Shaping a helical minibinder against an ArsR-type protein

The site on this target, an HTH arsR-type domain-containing protein, is a mostly helical surface rich in phenylalanine and leucine, with a few polar and charged groups. Nonpolar side chains offer little of the directional guidance that hydrogen bonds give, so the chemical problem is to cover an uneven, oily surface with a partner that also keeps its own fold. Here that partner is a minibinder of 68 residues. All structures and binding effects come from computer modelling, and none is measured.

Target sequence: MLREAFESTRDLFVAFGDRHRQDIVLVLADGADLTVREVAERIGLSRPATSHHLRILREAGLLGERREGRRTYYHPTFGAAFDLLTGLLRAVEETQGRPE

Starting binder: DEEEEREFILKFLIEIIGPVIRFLKIFAKAMKKNDDEKAKKFKKLEKKWKKLVKELEEELEEIEEEDQ

A model of the two together, with the target as the first chain:
């Protein structure tokens, strides 16, 4: 139970543990949906490197995308992270929440 | 082995608690602009994690206090 919850959350931290990916999430969380070019400009990386990070974040469930015309815009989605952290909290509470 | 696994996970959780709290604070603040209901959920989760942090720090302090 606890180890399984921890291992699931560990994948989230691996995906979010990269400095550039943290910066990407923070930039997108500021409220604007951004293209790859706009993200790359904000974080100071090449567009290919930025696109790679965006893919990793999207596959981890931390970003969503929408198309508008011929451009793809990215936005934060935190539902999966919320569920994993909630699950980890419950698992830890089950081991610690049994006082006496 | 089971005791060692629990101790390893507990120590690792204590090391990541700071990042977890930071995640939740950032996410709650960011979501408040776009989705207030989710921001409230993240803030509530942050409070629960802060309570857990305090309990874990007390437990670890007791473990690390050897009578030597």
């Amino acid at each position: 139970m606890l180890r399984e919850a921890f291992e699931s959350t560990r994948d989230l931290f691996v995906a979010f543990g990269d400095r550039h990916r943290q910066d990407i999430v923070l930039v997108l969380a500021d409220g604007a949906d951004l293209t790859v070019r706009e993200v790359a400009e904000r974080i100071g990386l090449s567009r290919p490197a930025t696109s790679h990070h965006l893919r990793i974040l999207r596959e981890a469930g931390l970003l969503g995308e929408r198309r508008e015309g011929r451009r793809t815009y990215y936005h934060p989605t935190f539902g999966a992270a919320f569920d994993l952290l909630t699950g980890l909290l419950r698992a830890v509470e089950e081991t610690q929440g049994r006082p006496e | 082995d089971e005791e060692e696994e629990r101790e390893f996970i507990l120590k690792f959780l204590i090391e990541i608690i700071g990042p977890v709290i930071r995640f939740l604070k950032i996410f709650a603040k960011a979501m408040k602009k776009n989705d207030d209901e989710k921001a409230k959920k993240f803030k509530k989760l942050e409070k629960k994690w802060k309570k857990l942090v305090k309990e874990l720090e007390e437990e670890l302090e007791e473990i690390e206090e050897e009578d030597q």

At the outset, binder helix 1 lays L13, I16, V20, F23 and F27 along the target's F6, F13, F16 and F78. Helix 2 sets F42, L45, W49 and L52 against the target's F82, L85, L88, L89 and V92. Each round is compared with the baseline, the best design so far. Swaps are always in the binder.

1. The variant F23W+L45V has a predicted affinity that matches the baseline. The larger ring at position 23 keeps the target's F16 and also reaches F13, while the shorter valine keeps the target's F82 but loses L85. Elsewhere, binder A30 gains the target's F78, and salt bridges to the target's R3 and D30 disappear. Gains and losses may cancel, but neither swap can be judged separately. The starting design remains the baseline.

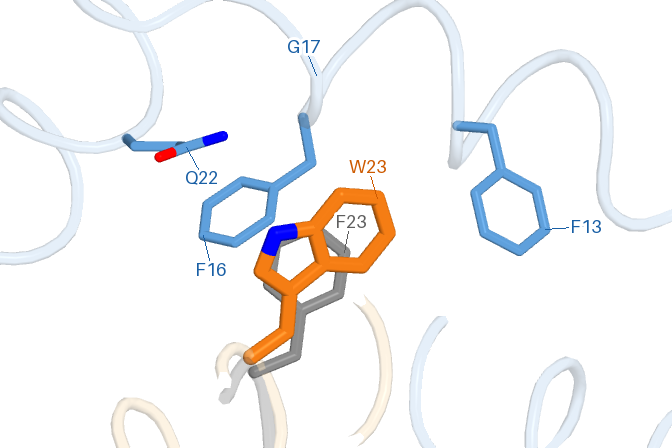
F23W, with the old side chain in gray, the new one in orange and the target's F13, F16, G17 and Q22 in blue. The close-ups each come from a single predicted structure, whose polar contacts are dashed; the text follows the consensus of the predictions, so the two can differ.

2. Relative to the baseline, I9A makes the modelled interaction stronger. Isoleucine rests on the target's L2, whereas alanine has no lasting partner. Farther along the helix, binder F27 trades the target's V25 for A81 and binder A30 meets F78, while polar links to the target's R3 and Q96 drop out. One inference is that trimming this side chain lets the helix settle differently. I9A is carried forward.

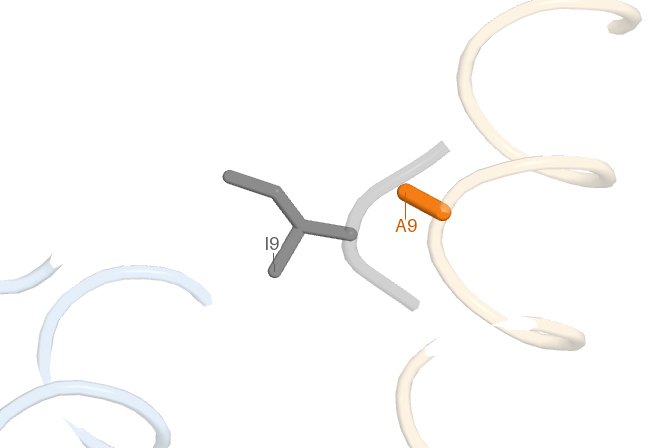
I9A, with the old binder superimposed on the new pose and no target residue near enough to draw.

3. Put simply, P19T+W49F is predicted to make the binder stick more tightly. Tryptophan lies against the target's L88 and L89, and the smaller phenylalanine keeps both and adds L85. Binder K29 also gains the target's L26, though binder F23 loses L12. Position 19 makes no stable contact either way, but replacing proline restores a backbone NH and could regularize helix 1. Either swap may be responsible, and both enter the baseline.

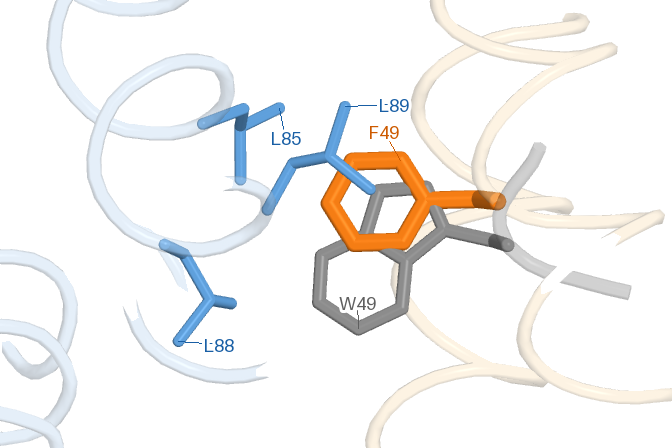
W49F beside the target's L85, L88 and L89.

4. Computed affinity after L45I stands below that of the baseline. Leucine spans the target's F82, L85 and T86, but isoleucine retains only F82. These side chains are isomers, so the likely issue is shape: isoleucine branches next to the backbone, while leucine carries its fork farther out. Valine, also branched near the backbone, likewise loses L85 in round 1, where the accompanying swap may mask a cost. L45 stays.

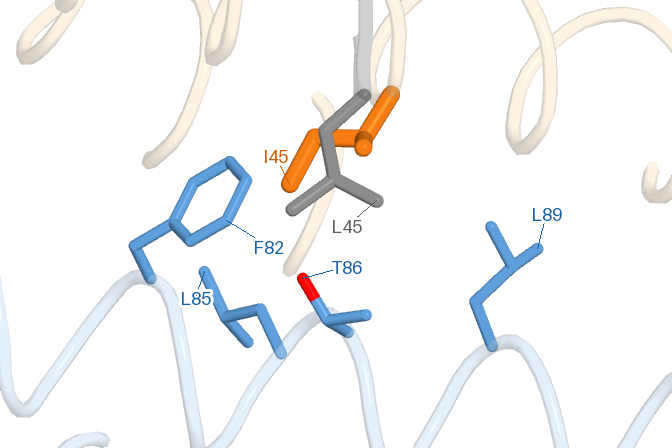
L45I with the target's F82, L85, T86 and L89.

5. For E55N, predicted affinity is essentially unaltered. The glutamate only grazes the target's R98, and asparagine has no persistent contact. Opposite charges near one another can look important, but a fleeting, water-exposed pairing often contributes little, as seems to be the case here. The swap is not kept.

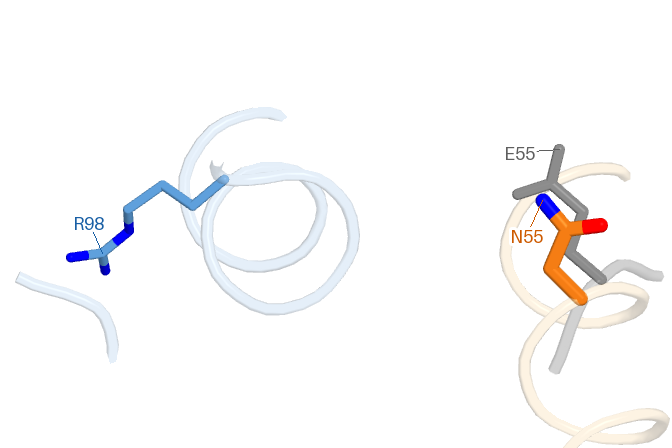
E55N near the target's R98.

6. With N34I on the binder, predicted affinity rises above the baseline. Asparagine merely brushes the target's G31, whereas isoleucine settles against P76, on a target strand. A proline ring presents a hydrocarbon face, and an aliphatic side chain can cover it without the cost of stripping water from an amide. The swap plausibly extends the nonpolar interface, and it is carried forward.

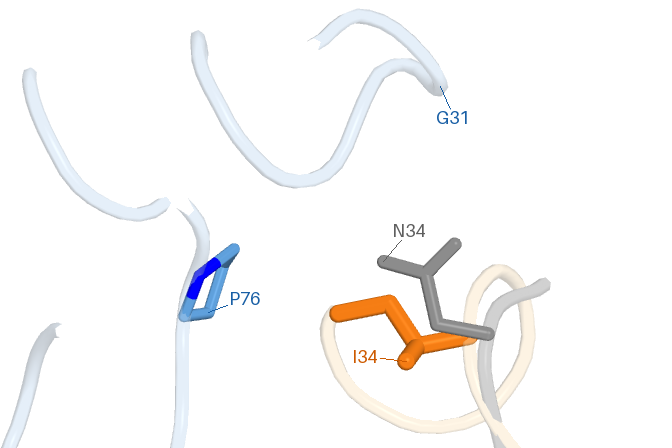
N34I with the target's G31 and P76.

7. Compared with the baseline, L24T weakens the computed interaction. Leucine sits against the target's L85, which threonine hardly reaches. Binder L45 also loses the target's T86, although binder F27 picks up L12. Threonine is shorter, carries a hydroxyl and is less suited to a helix, and any of these could count against it in such oily surroundings. L24 stays.

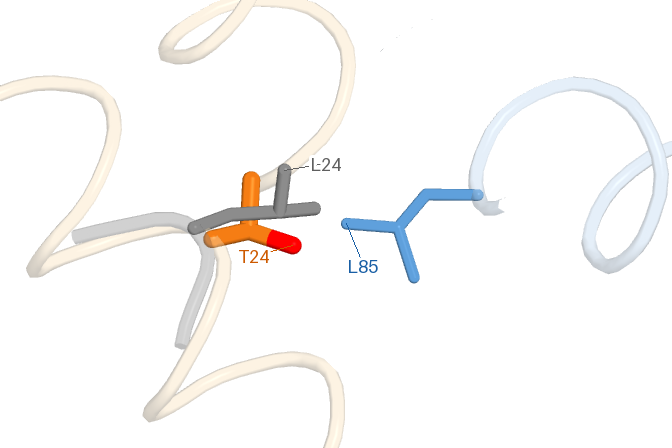
L24T beside the target's L85.

8. In plain terms, L13A+F23I is expected to make the binder hold far less tightly. In the baseline, binder L13 touches the target's L2, F6 and V92, and alanine gives up all of them. Isoleucine at 23 keeps the target's F16 but loses F13 and G17. Binder F49 also loses the target's L85, and the hydrogen bond from binder E59 to Q96, present again in this baseline, breaks. This round alone cannot divide the cost between the swaps, and neither is kept.

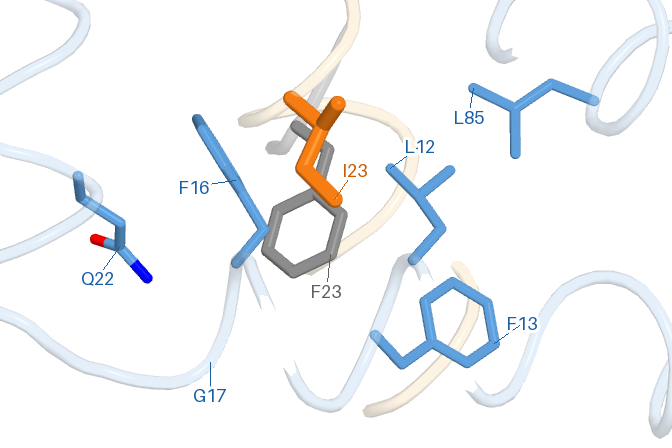
F23I among the target's L12, F13, F16, G17, Q22 and L85.

9. Predicted affinity after F23I alone falls below the baseline. Isoleucine now reaches the target's F13 and F16 but still misses G17. Glycine leaves the backbone exposed, and a long, flat ring probably covers that spot better than a compact branched chain. The drop is smaller than in round 8, suggesting that L13A adds a cost of its own there. F23 stays.

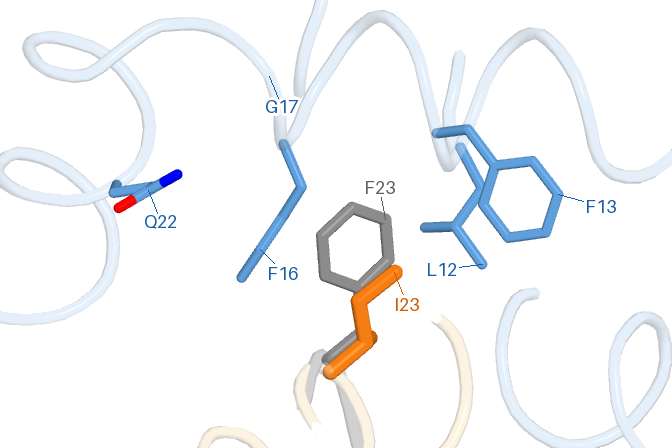
F23I with the target's L12, F13, F16, G17 and Q22.

10. For F42L, modelled affinity is compromised. The binder's phenylalanine lies against both F78 and F82 of the target, while leucine meets only F78. Binder F23, A30 and L45 also lose their respective contacts with the target's G17, F78 and T86. A ring bridging the target's aromatic side chains may therefore help seat both binder helices. The baseline keeps F42.

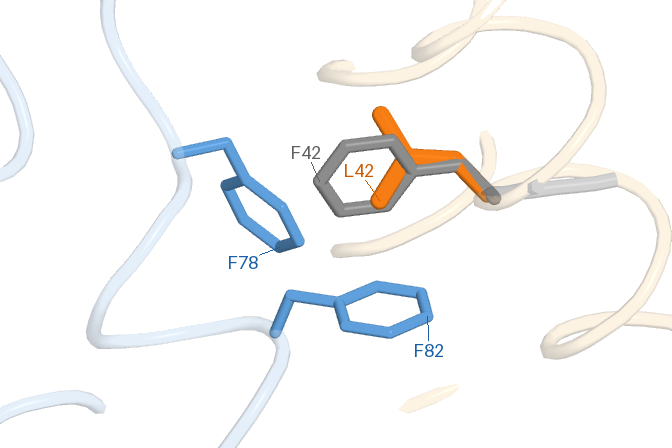
F42L beside the target's F78 and F82.

11. The E59A variant matches the baseline in predicted affinity. Alanine cannot make the glutamate's hydrogen bond to the target's Q96, and the bond from binder R6 to that glutamine vanishes too. Such bonds compete with bonds to water, which may be why their net value appears small. E59 is retained.

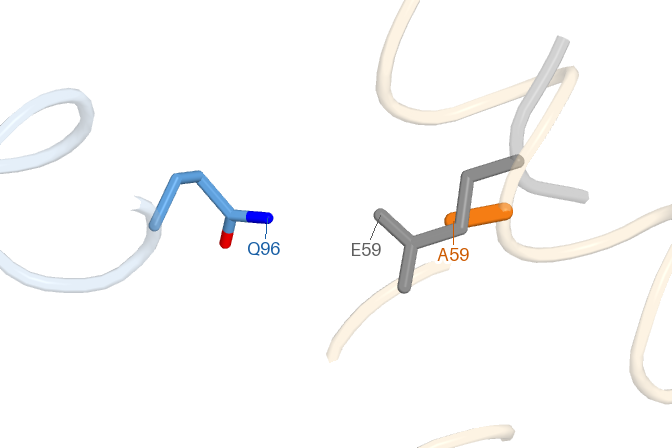
E59A near the target's Q96.

12. Relative to the baseline, K38Q strengthens the predicted interaction. Lysine has no regular partner on the target, and glutamine makes only glancing contact with the target's F82. The contacts do not explain the gain. Removing a charge from a lysine-rich stretch of the binder might help, but that is conjecture. K38Q joins the baseline.

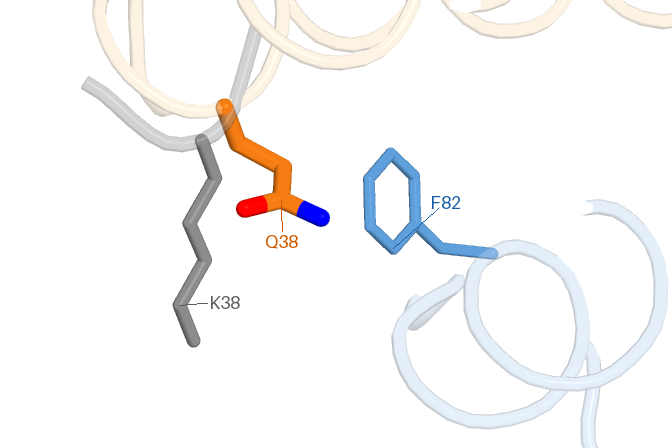
K38Q with the target's F82.

13. Simply put, F23D is predicted to make the binder stick far less tightly. Where the ring covers the target's F13, F16 and G17, aspartate only skims the phenylalanines. Binder I26 and K29 both lose the target's L26, and binder L45 loses T86. A short carboxylate is costly to dehydrate and offers these rings little surface, which would explain why it fares worse than the nonpolar isoleucine. The swap is dropped.

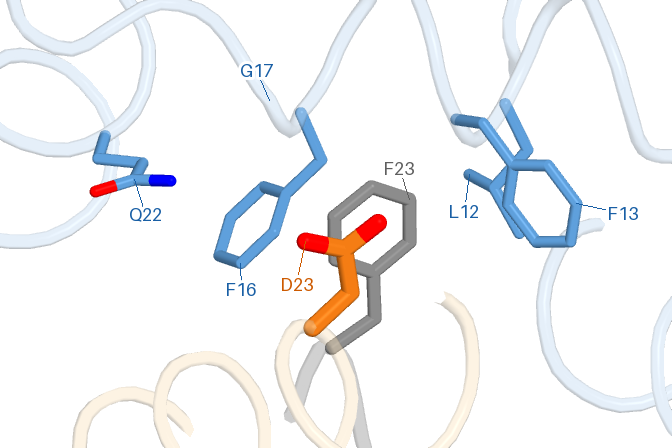
F23D among the target's L12, F13, F16, G17 and Q22.

14. Computed affinity after A9T+E59D stands level with the baseline. Threonine lightly touches the target's Q96, where alanine has no partner, and the shorter aspartate loses the hydrogen bond to that residue. Binder L13 and L52 gain contacts with the target's Q96 and E93, respectively. The result agrees with round 11 that the bond from position 59 seems dispensable. Neither swap is adopted.

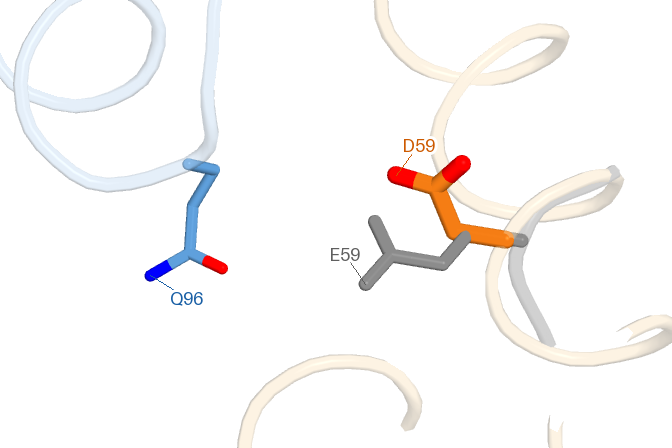
E59D near the target's Q96.

15. With I16L, expected affinity is about unchanged. Both isomers rest against the target's F6 and F13. Compare position 45, where exchanging the same residues alters the contacts and the outcome: branching seems to matter when it changes what a side chain can reach. I16 stays.

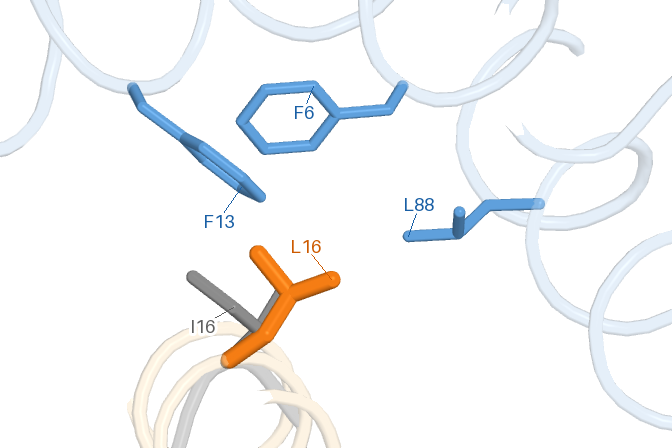
I16L with the target's F6, F13 and L88.

16. The variant F12L+K41Q is on a par with the baseline in modelled affinity. By now binder F12 has only marginal contact with the target's F6, and leucine has none that lasts. Glutamine at 41 leans on the target's F82 just as lysine does, suggesting that this contact uses the methylene groups and needs no charge. The baseline is unchanged.

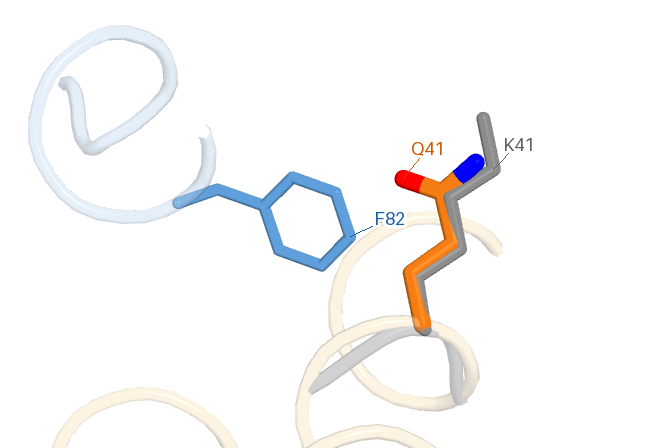
K41Q beside the target's F82.

17. Against the baseline, E7R makes the predicted interaction neither stronger nor weaker. Neither residue engages the target in a sustained way. Both suit a helix and are well hydrated, which may be why even a charge reversal passes without clear effect. E7 stays.

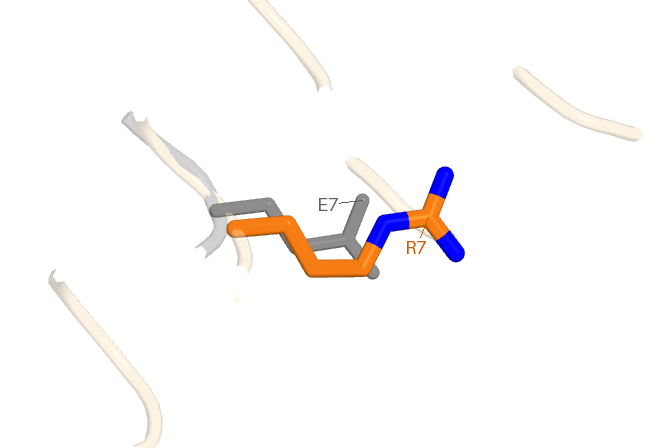
E7R, with no target residue close enough to show.

18. In short, I17F+K33E is predicted to loosen the binder's hold. Isoleucine scarcely reaches the target's V92, whereas phenylalanine presses on F6, L88 and V92. Meanwhile, glutamate at 33 forfeits the lysine's salt bridge to the target's D30 and only brushes A29, and binder L56 and E59 both lose the target's Q96. Repulsion from D30 or crowding by the new ring could be responsible, and the pair does not tell us which. Neither swap is kept.

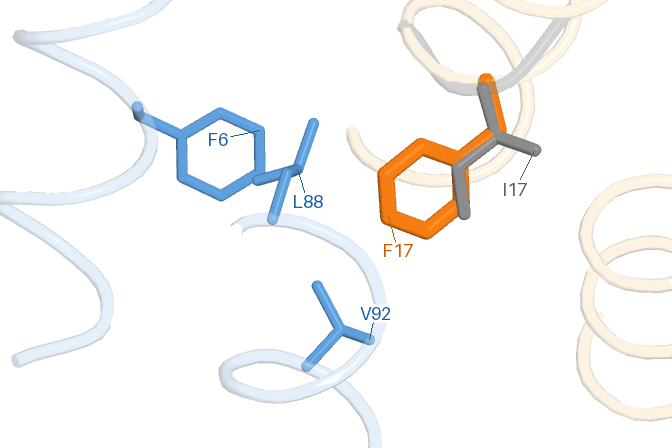
I17F with the target's F6, L88 and V92.

The best design is the baseline set in round 12, carrying I9A+P19T+N34I+K38Q+W49F. Its predicted binding is far better than that of the start, and its interface is modelled with confidence.

Final binder: DEEEEREFALKFLIEIIGTVIRFLKIFAKAMKKIDDEQAKKFKKLEKKFKKLVKELEEELEEIEEEDQ

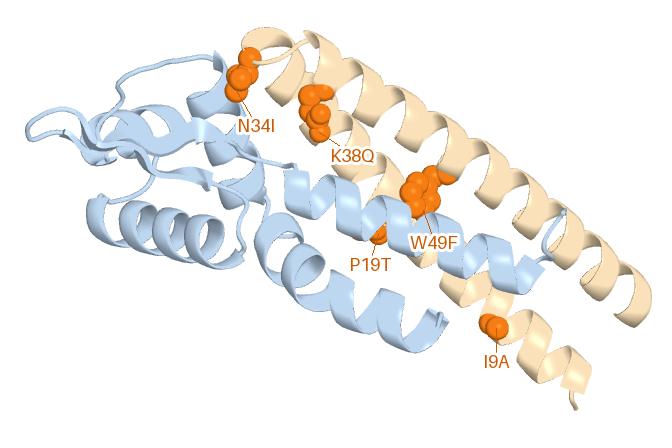
The whole final complex, with the target in pale blue, the binder in pale orange and side chains that differ from the start as orange spheres.

The predictions favor a continuous nonpolar face across both binder helices. They prefer an aromatic ring at binder position 23, over the target's F13, F16 and G17, and another at 42, bridging the target's F78 and F82. Leucine suits 24 and 45, where it reaches the target's L85, and probably 13 as well. Isoleucine at 34 extends this face to the target's P76. Binder V20, I26, F27, M31 and L52 complete it, though no round tests them, and position 16 accepts either leucine or isoleucine.

Around that core, the predictions favor a small residue at 9 and glutamine over lysine at 38. Threonine at 19 and phenylalanine at 49 are supported only as a pair. Lysine at 33, facing the target's D30, is the cautious choice, while the charges at 7, 41, 55 and 59 appear to matter little. What the predictions discourage is charge at 23, a short polar residue at 24, and aliphatic replacements at 23, 42 or 45 that remain hydrophobic but no longer reach the same target surface.